Client: The target is a ketosteroid isomerase-related protein from Streptosporangiaceae.

Target sequence: MSVERSPQEAVTALYDAFLAGDFGAVELVLADDVQYTYLSGGPSPQRLTRRGKAEVRSFLMDISQQADLQDFSVHRILPSATTVVVQGSETARLKQQGIAVTSDWVQVFDVQAGAITHMAEYSIPVPSPTAES

Starting minibinder: GPGNYIDALLQLLDQEAVEFREKGTNPDDGEVIAMIEEVLRSVKAFGRTGEDADQAQAVADLRKHIARLKELNDPDFDKVLATFEDLLTFIAH

Consultant: All the structures and binding effects I describe come from computational prediction, not laboratory measurement.

Client: With isoleucine in place of Thr89, would the binder hold the target less well?

Consultant: No, it is predicted to bind about as well. In the binder's fourth helix, either side chain rests against Asp62 and Gln66 of a target helix, so the threonine hydroxyl seems dispensable. The starting design remains the incumbent.

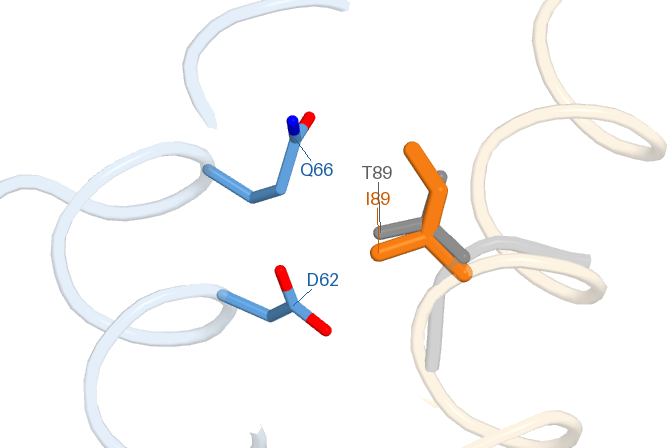
Isoleucine in place of Thr89 beside target Asp62 and Gln66, with the old side chain gray, the new one orange and target residues blue. Here and below, any dashes link polar atoms that lie close in one sampled model; the text goes by what most predictions agree on, which may be fewer bonds.

Client: Briefly, what is the expected effect of asparagine in place of Asp86?

Consultant: Essentially none. The aspartate hydrogen-bonds to Gln96 in a target loop, whereas the neutral amide leans on Gln96 and bonds to Gln97. Binder Ala82 also loses touch with Gln96. This looks like an even trade, and the incumbent stays.

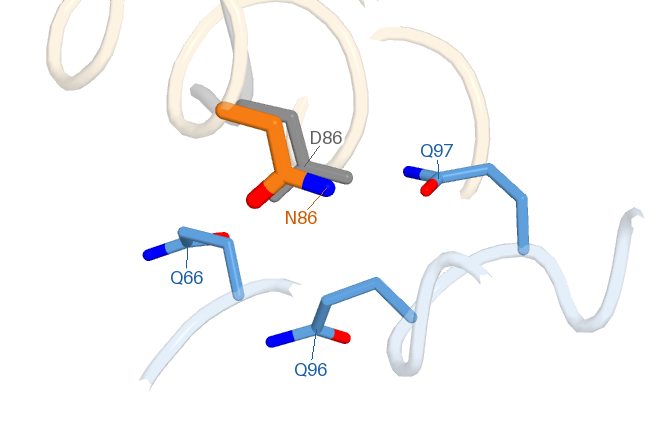
Asparagine in place of Asp86, with target Gln66, Gln96 and Gln97.

Client: Would methionine in place of Gly1 hurt the binder's grip?

Consultant: No, predicted binding holds steady. The N-terminal glycine makes a backbone hydrogen bond to target Glu90. Methionine gives that up and lies against the target's Tyr15 and Phe18. Greasy contact may offset the lost bond, but the edit is not kept.

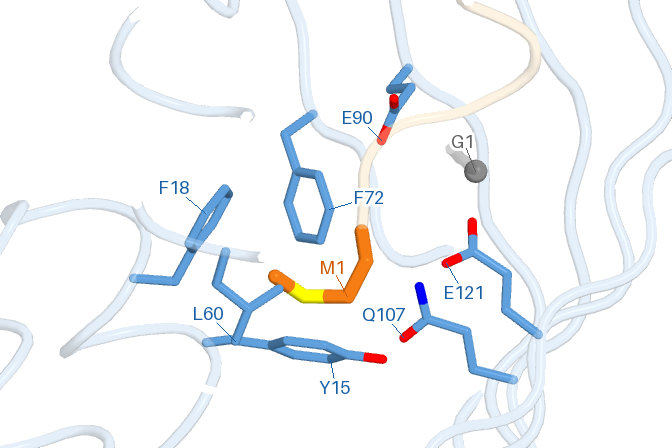
Methionine in place of Gly1, the old binder overlaid on the new pose, with target residues including Tyr15, Phe18 and Glu90.

Client: Can proline in place of Ala82 be regarded as beneficial?

Consultant: Yes, it is predicted to help, and this design becomes the incumbent. In the fourth helix, proline keeps alanine's contact with target Gln96 but loses the backbone hydrogen bond. Binder Asp86 drops its own bond to Gln96 and settles against target Gln66, while binder His93 packs against target Arg50. Perhaps the rigid ring seats this helix more favorably.

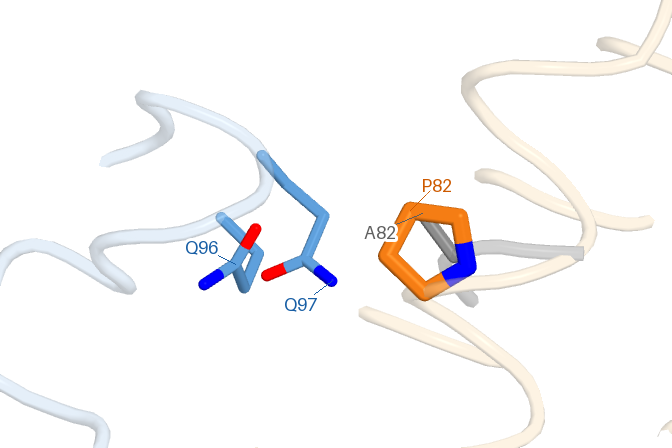
Proline in place of Ala82, with target Gln96 and Gln97.

Client: Can I order isoleucine in place of Lys44 without worrying about losing binding?

Consultant: No, predicted binding drops sharply, so the incumbent stands. The lysine, in the binder's second helix, rests on Ser44 in a target loop. With isoleucine, no reliable bound arrangement emerges. A long, flexible, charged side chain may suit this polar spot better than a branched hydrocarbon, though that small contact hardly explains so large a loss.

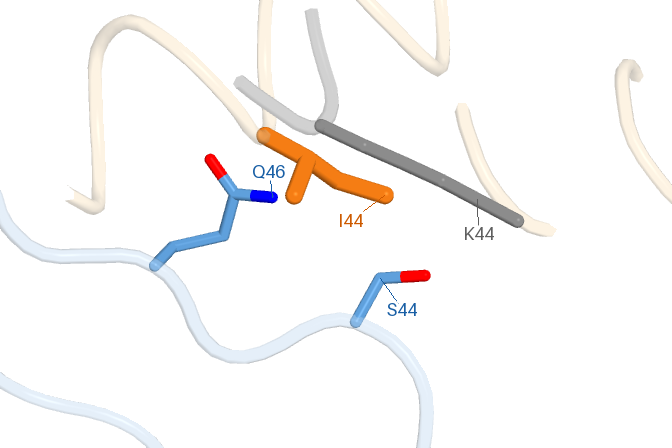
Isoleucine in place of Lys44, overlaid on the earlier design's pose, with target Ser44 and Gln46.

Client: Would a design with glutamate in place of the binder's Gln55 bind less well than the incumbent?

Consultant: No, it is predicted to bind better, and it takes over. Neither residue, in the third helix, makes lasting contact with the target. Elsewhere, the binder's Ile91 backbone and His93 gain hydrogen bonds to target Arg50. Any benefit from the added negative charge is presumably indirect.

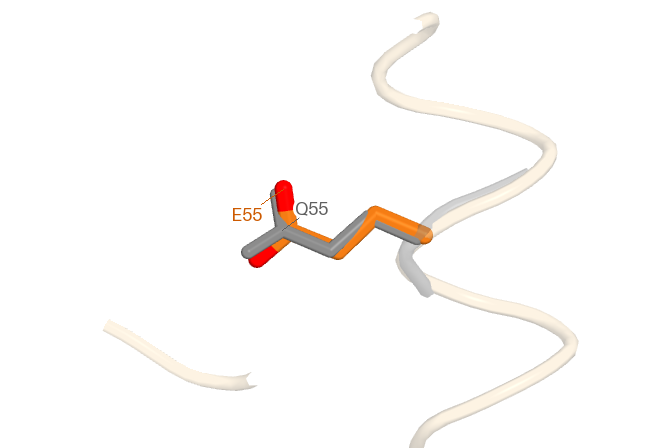
Glutamate in place of Gln55, with no target residue near enough to be drawn.

Client: In short, what should I expect from threonine in place of Asp86?

Consultant: Stronger predicted binding, making this the new incumbent. The aspartate at this stage hydrogen-bonds to target Gln97. Threonine keeps that bond and both bonds to and packs against target Gln66. Since asparagine made no difference in an earlier design, I infer that bridging these glutamines matters more than shedding the charge.

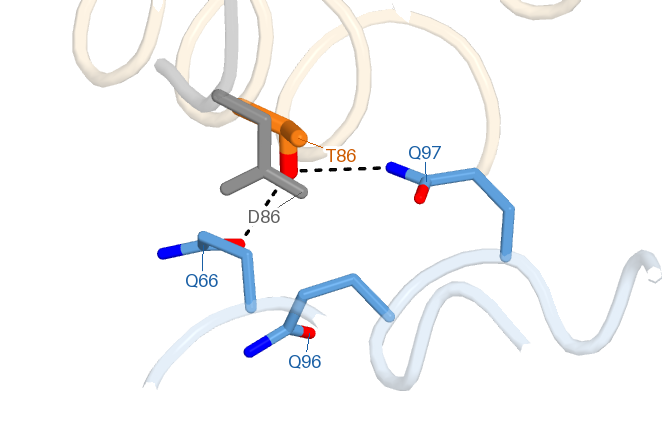
Threonine in place of Asp86, with target Gln66, Gln96 and Gln97.

Client: Would leucine in place of Phe46 loosen the binder's hold?

Consultant: No, it should hold steady in the prediction. The phenylalanine, in the second helix, lies against Leu48 on a target strand, while the smaller leucine only grazes target Arg47. Binder Pro2 also leaves Leu48, and binder Leu12 picks up target Ile99. The ring appears nonessential, but the incumbent keeps it.

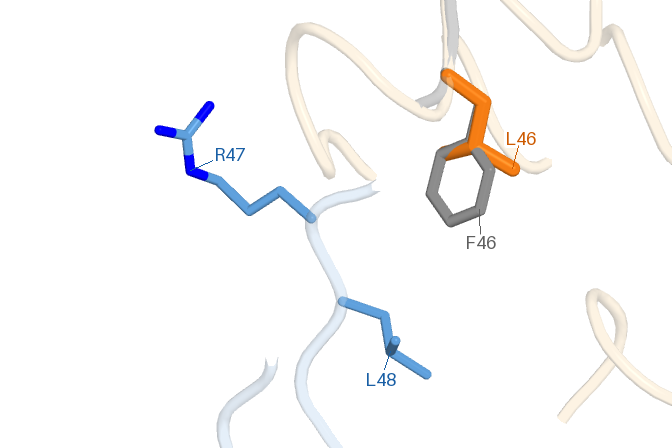
Leucine in place of Phe46, with target Arg47 and Leu48.

Client: Is threonine in place of Asp7 beneficial for engaging the target?

Consultant: No, it is computed to be inconsequential and is not carried forward. From the first helix, both residues nestle against target Pro43 and Ser44 and hydrogen-bond to the Ser44 backbone. Only aspartate also bonds to the serine's side chain, so neither that bond nor the charge seems necessary.

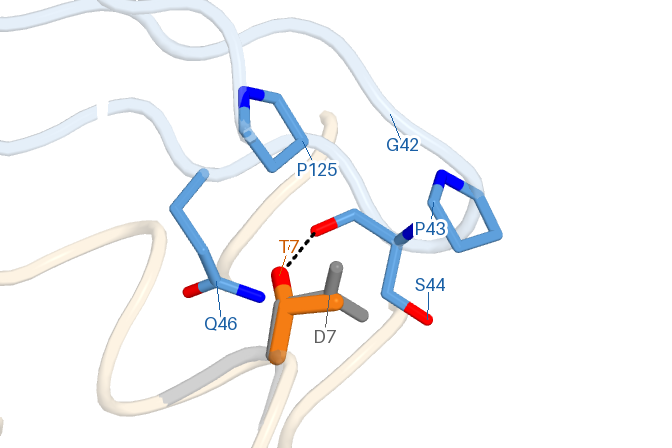
Threonine in place of Asp7, with target residues including Pro43 and Ser44.

Client: Can I safely order asparagine in place of Gly1 together with tyrosine in place of Thr89?

Consultant: No, binding is predicted to fall steeply, and the incumbent is unchanged. Like glycine, Asn1 bonds to target Glu90 through its backbone and also bonds to Ser123, and it adds bonds to Tyr38 and Glu121. However, binder Pro2 loses target Tyr38 and Leu48, and binder Phe46 loses Leu48 too. Tyr89 keeps target Gln66 but not Asp62. The new bonds may come at the cost of hydrophobic packing, though neither edit can be blamed alone.

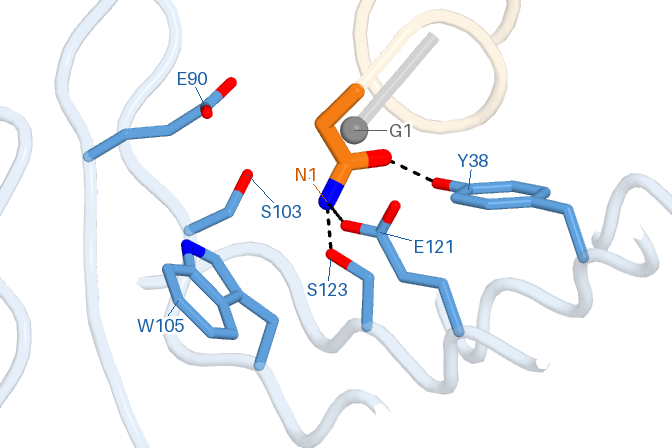
Asparagine in place of Gly1, with target residues including Tyr38, Glu90, Glu121 and Ser123.

Client: Would the binder do less well with threonine in place of Ile6?

Consultant: No, predicted binding is about the same, so the isoleucine stays. Both of these branched side chains reach from the first helix to target Gln46, a polar partner that plausibly accepts either. The binder's Gly1 backbone gains a bond to target Ser103, while some packing on target Leu48 and Ile63 slips away.

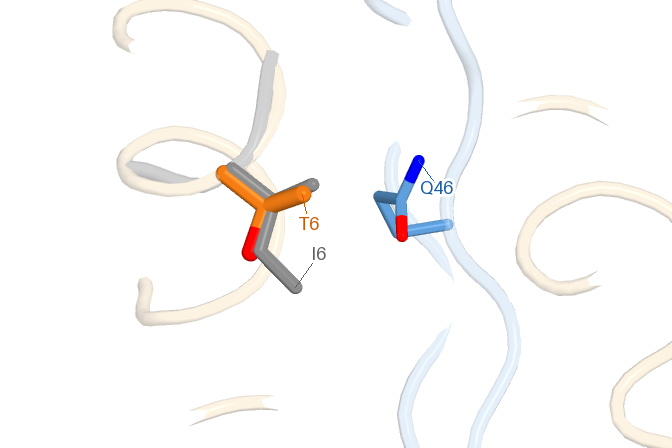
Threonine in place of Ile6, with target Gln46.

Client: For my report, what is the expected effect of tyrosine in place of Pro2 plus asparagine in place of Asp7?

Consultant: They are expected to enhance binding, and both enter the incumbent. Tyr2 keeps proline's contacts with target Tyr38, Leu48 and Phe59 but gives up Ile63, which binder Tyr5 now covers. Asn7 retains its contact with target Ser44 and the bond to its backbone, losing Pro43 and the side-chain bond. Binder Gly1 gains a bond to target Ser103, while binder Asn4 loses one to Tyr38 and binder Phe46 leaves Leu48. An aromatic ring plausibly suits that hydrophobic patch, but the credit belongs to the pair.

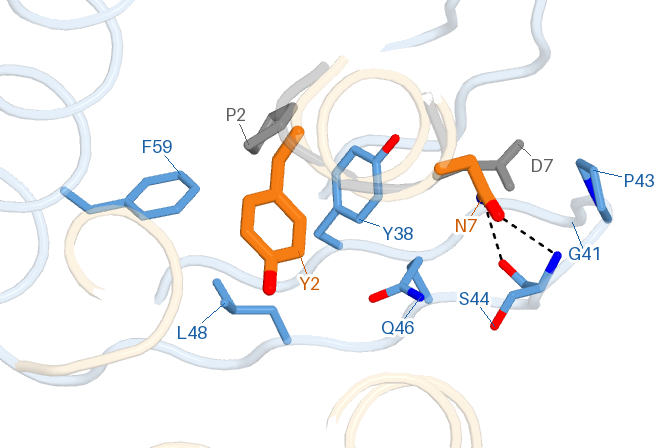
Tyrosine in place of Pro2 and asparagine in place of Asp7, with target residues including Tyr38, Ser44, Leu48 and Phe59.

Client: Would valine in place of Thr89 weaken the grip?

Consultant: No, modelled binding is level, and threonine is retained. Valine has nearly the same shape and sits against the same target Asp62 and Gln66, while binder Phe46 regains target Leu48. As with isoleucine, a compact branched side chain seems sufficient.

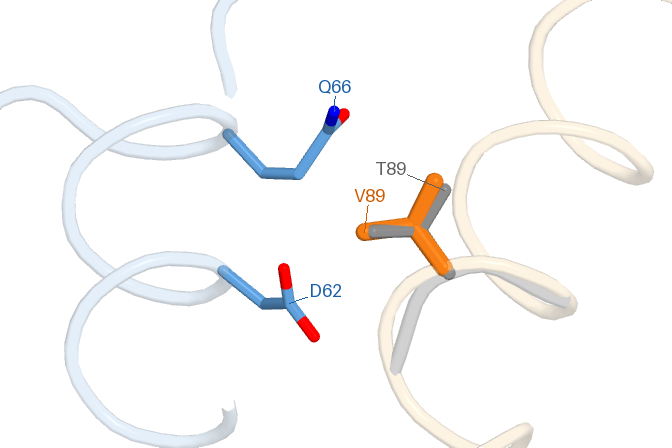
Valine in place of Thr89, with target Asp62 and Gln66.

Client: Can aspartate in place of Tyr5, with tyrosine in place of Arg48, be considered beneficial?

Consultant: No, the pair is predicted to be detrimental and is dropped. Tyr5, in the first helix, packs among target Ile63, Ala92, Leu94 and Val101 and hydrogen-bonds to Glu90. Aspartate retains only Leu94. Binder position 48, in the second helix, just brushes target Pro45 and Arg47 either way. I suspect the short, charged aspartate, a poor match for a greasy pocket beside a glutamate, though no design isolates it.

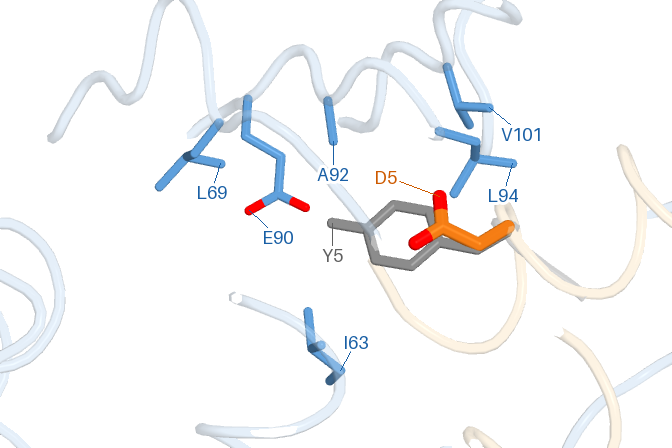
Aspartate in place of Tyr5, with target Ile63, Leu69, Glu90, Ala92, Leu94 and Val101.

Client: Could I order glutamate in place of Gly50 and glutamine in place of His93 without risking binding?

Consultant: No, the prediction is weaker binding, so neither is adopted. The binder's loop glycine hardly reaches target Arg47, whereas glutamate lies along Arg47, Leu48 and Thr49 and hydrogen-bonds to Thr49. At the binder's C-terminus, histidine rests on target Arg50 and Glu55. Glutamine keeps Arg50 and bonds to it but loses Glu55, and binder Ile91 loses its backbone bond to Arg50. Those losses, or reduced loop flexibility, may outweigh the new contacts.

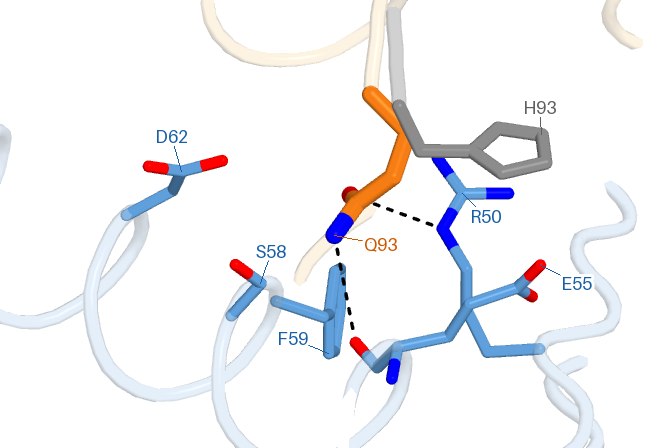
Glutamine in place of His93, with target residues including Arg50 and Glu55.

Client: With glutamine in place of Leu10 and serine in place of the binder's Ala92, would it bind less well than the incumbent?

Consultant: No, about as well by prediction, and the incumbent holds. In the first helix, Gln10 turns a glancing contact with target Ser44 into a hydrogen bond. Near the binder's tail, Ser92 skims target Arg50 as alanine does, and also Asp62. Binder Tyr5 loses target Ile63. A bond at the rim probably gains little because water competes for it.

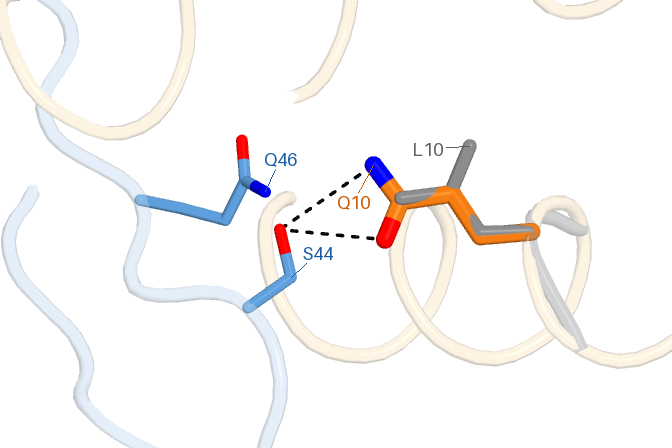
Glutamine in place of Leu10, with target Ser44 and Gln46.

Client: What effect do you expect from glutamate in place of Gly47 with histidine in place of Phe90?

Consultant: Much weaker predicted binding, with no trustworthy bound structure, so both are set aside. Gly47, in the second helix, makes a backbone-to-backbone hydrogen bond with target Arg47, and Phe90, in the fourth, lies against target Ile63 and Gln66. Glutamate could crowd that close backbone approach, and polar histidine could cover Ile63 poorly. Either or both may be responsible.

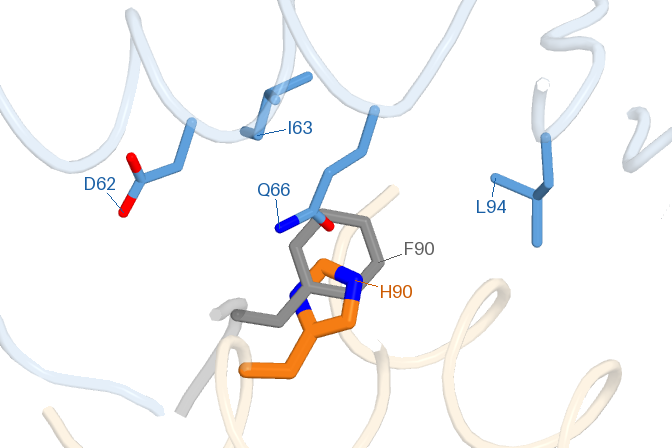
Histidine in place of Phe90, with target Asp62, Ile63, Gln66 and Leu94.

Client: Which design is best overall?

Consultant: The incumbent carrying Tyr2, Asn7, Glu55, Pro82 and Thr86. It is predicted to bind far better than the start, with a confidently modelled interface.

Final sequence: GYGNYINALLQLLDQEAVEFREKGTNPDDGEVIAMIEEVLRSVKAFGRTGEDADEAQAVADLRKHIARLKELNDPDFDKVLPTFETLLTFIAH

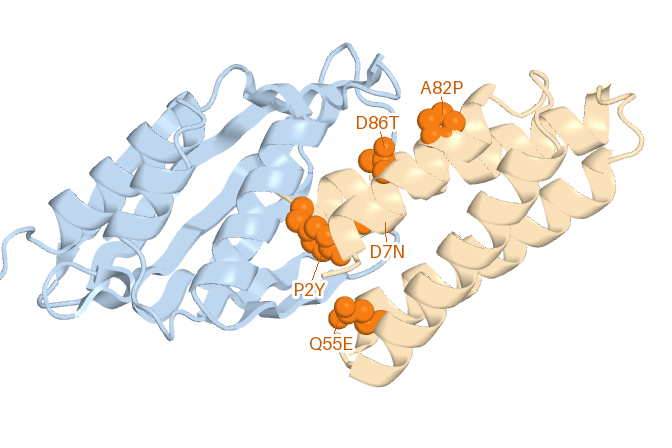
The final complex, target pale blue and binder pale orange, with side chains that differ from the start as orange spheres.

Client: What does this target want from a binder?

Consultant: The predictions favor a first helix that supplies hydrophobic rings: binder Tyr2 against target Tyr38, Leu48 and Phe59, and binder Tyr5 among Ile63, Ala92, Leu94 and Val101, its hydroxyl reaching Glu90. Binder Gly1 and Asn4 add hydrogen bonds to the target's strands, and position 7 takes a small polar residue that bonds to the target's Ser44 backbone.

Along the fourth helix, they favor proline at 82, threonine at 86 bridging target Gln66 and Gln97, a compact branched residue at 89 and phenylalanine at 90, followed by His93 against target Arg50 and Glu55. Away from the interface, they prefer glutamate at binder position 55.

They argue against isoleucine at binder position 44. On evidence from paired edits only, they also discourage replacing Tyr5 with an acid, Phe90 or His93 with the polar residues tried, or Gly47 and Gly50 with glutamate, as well as combining Asn1 with Tyr89. Extra hydrogen bonds do not reliably improve predicted binding, particularly when existing packing is lost.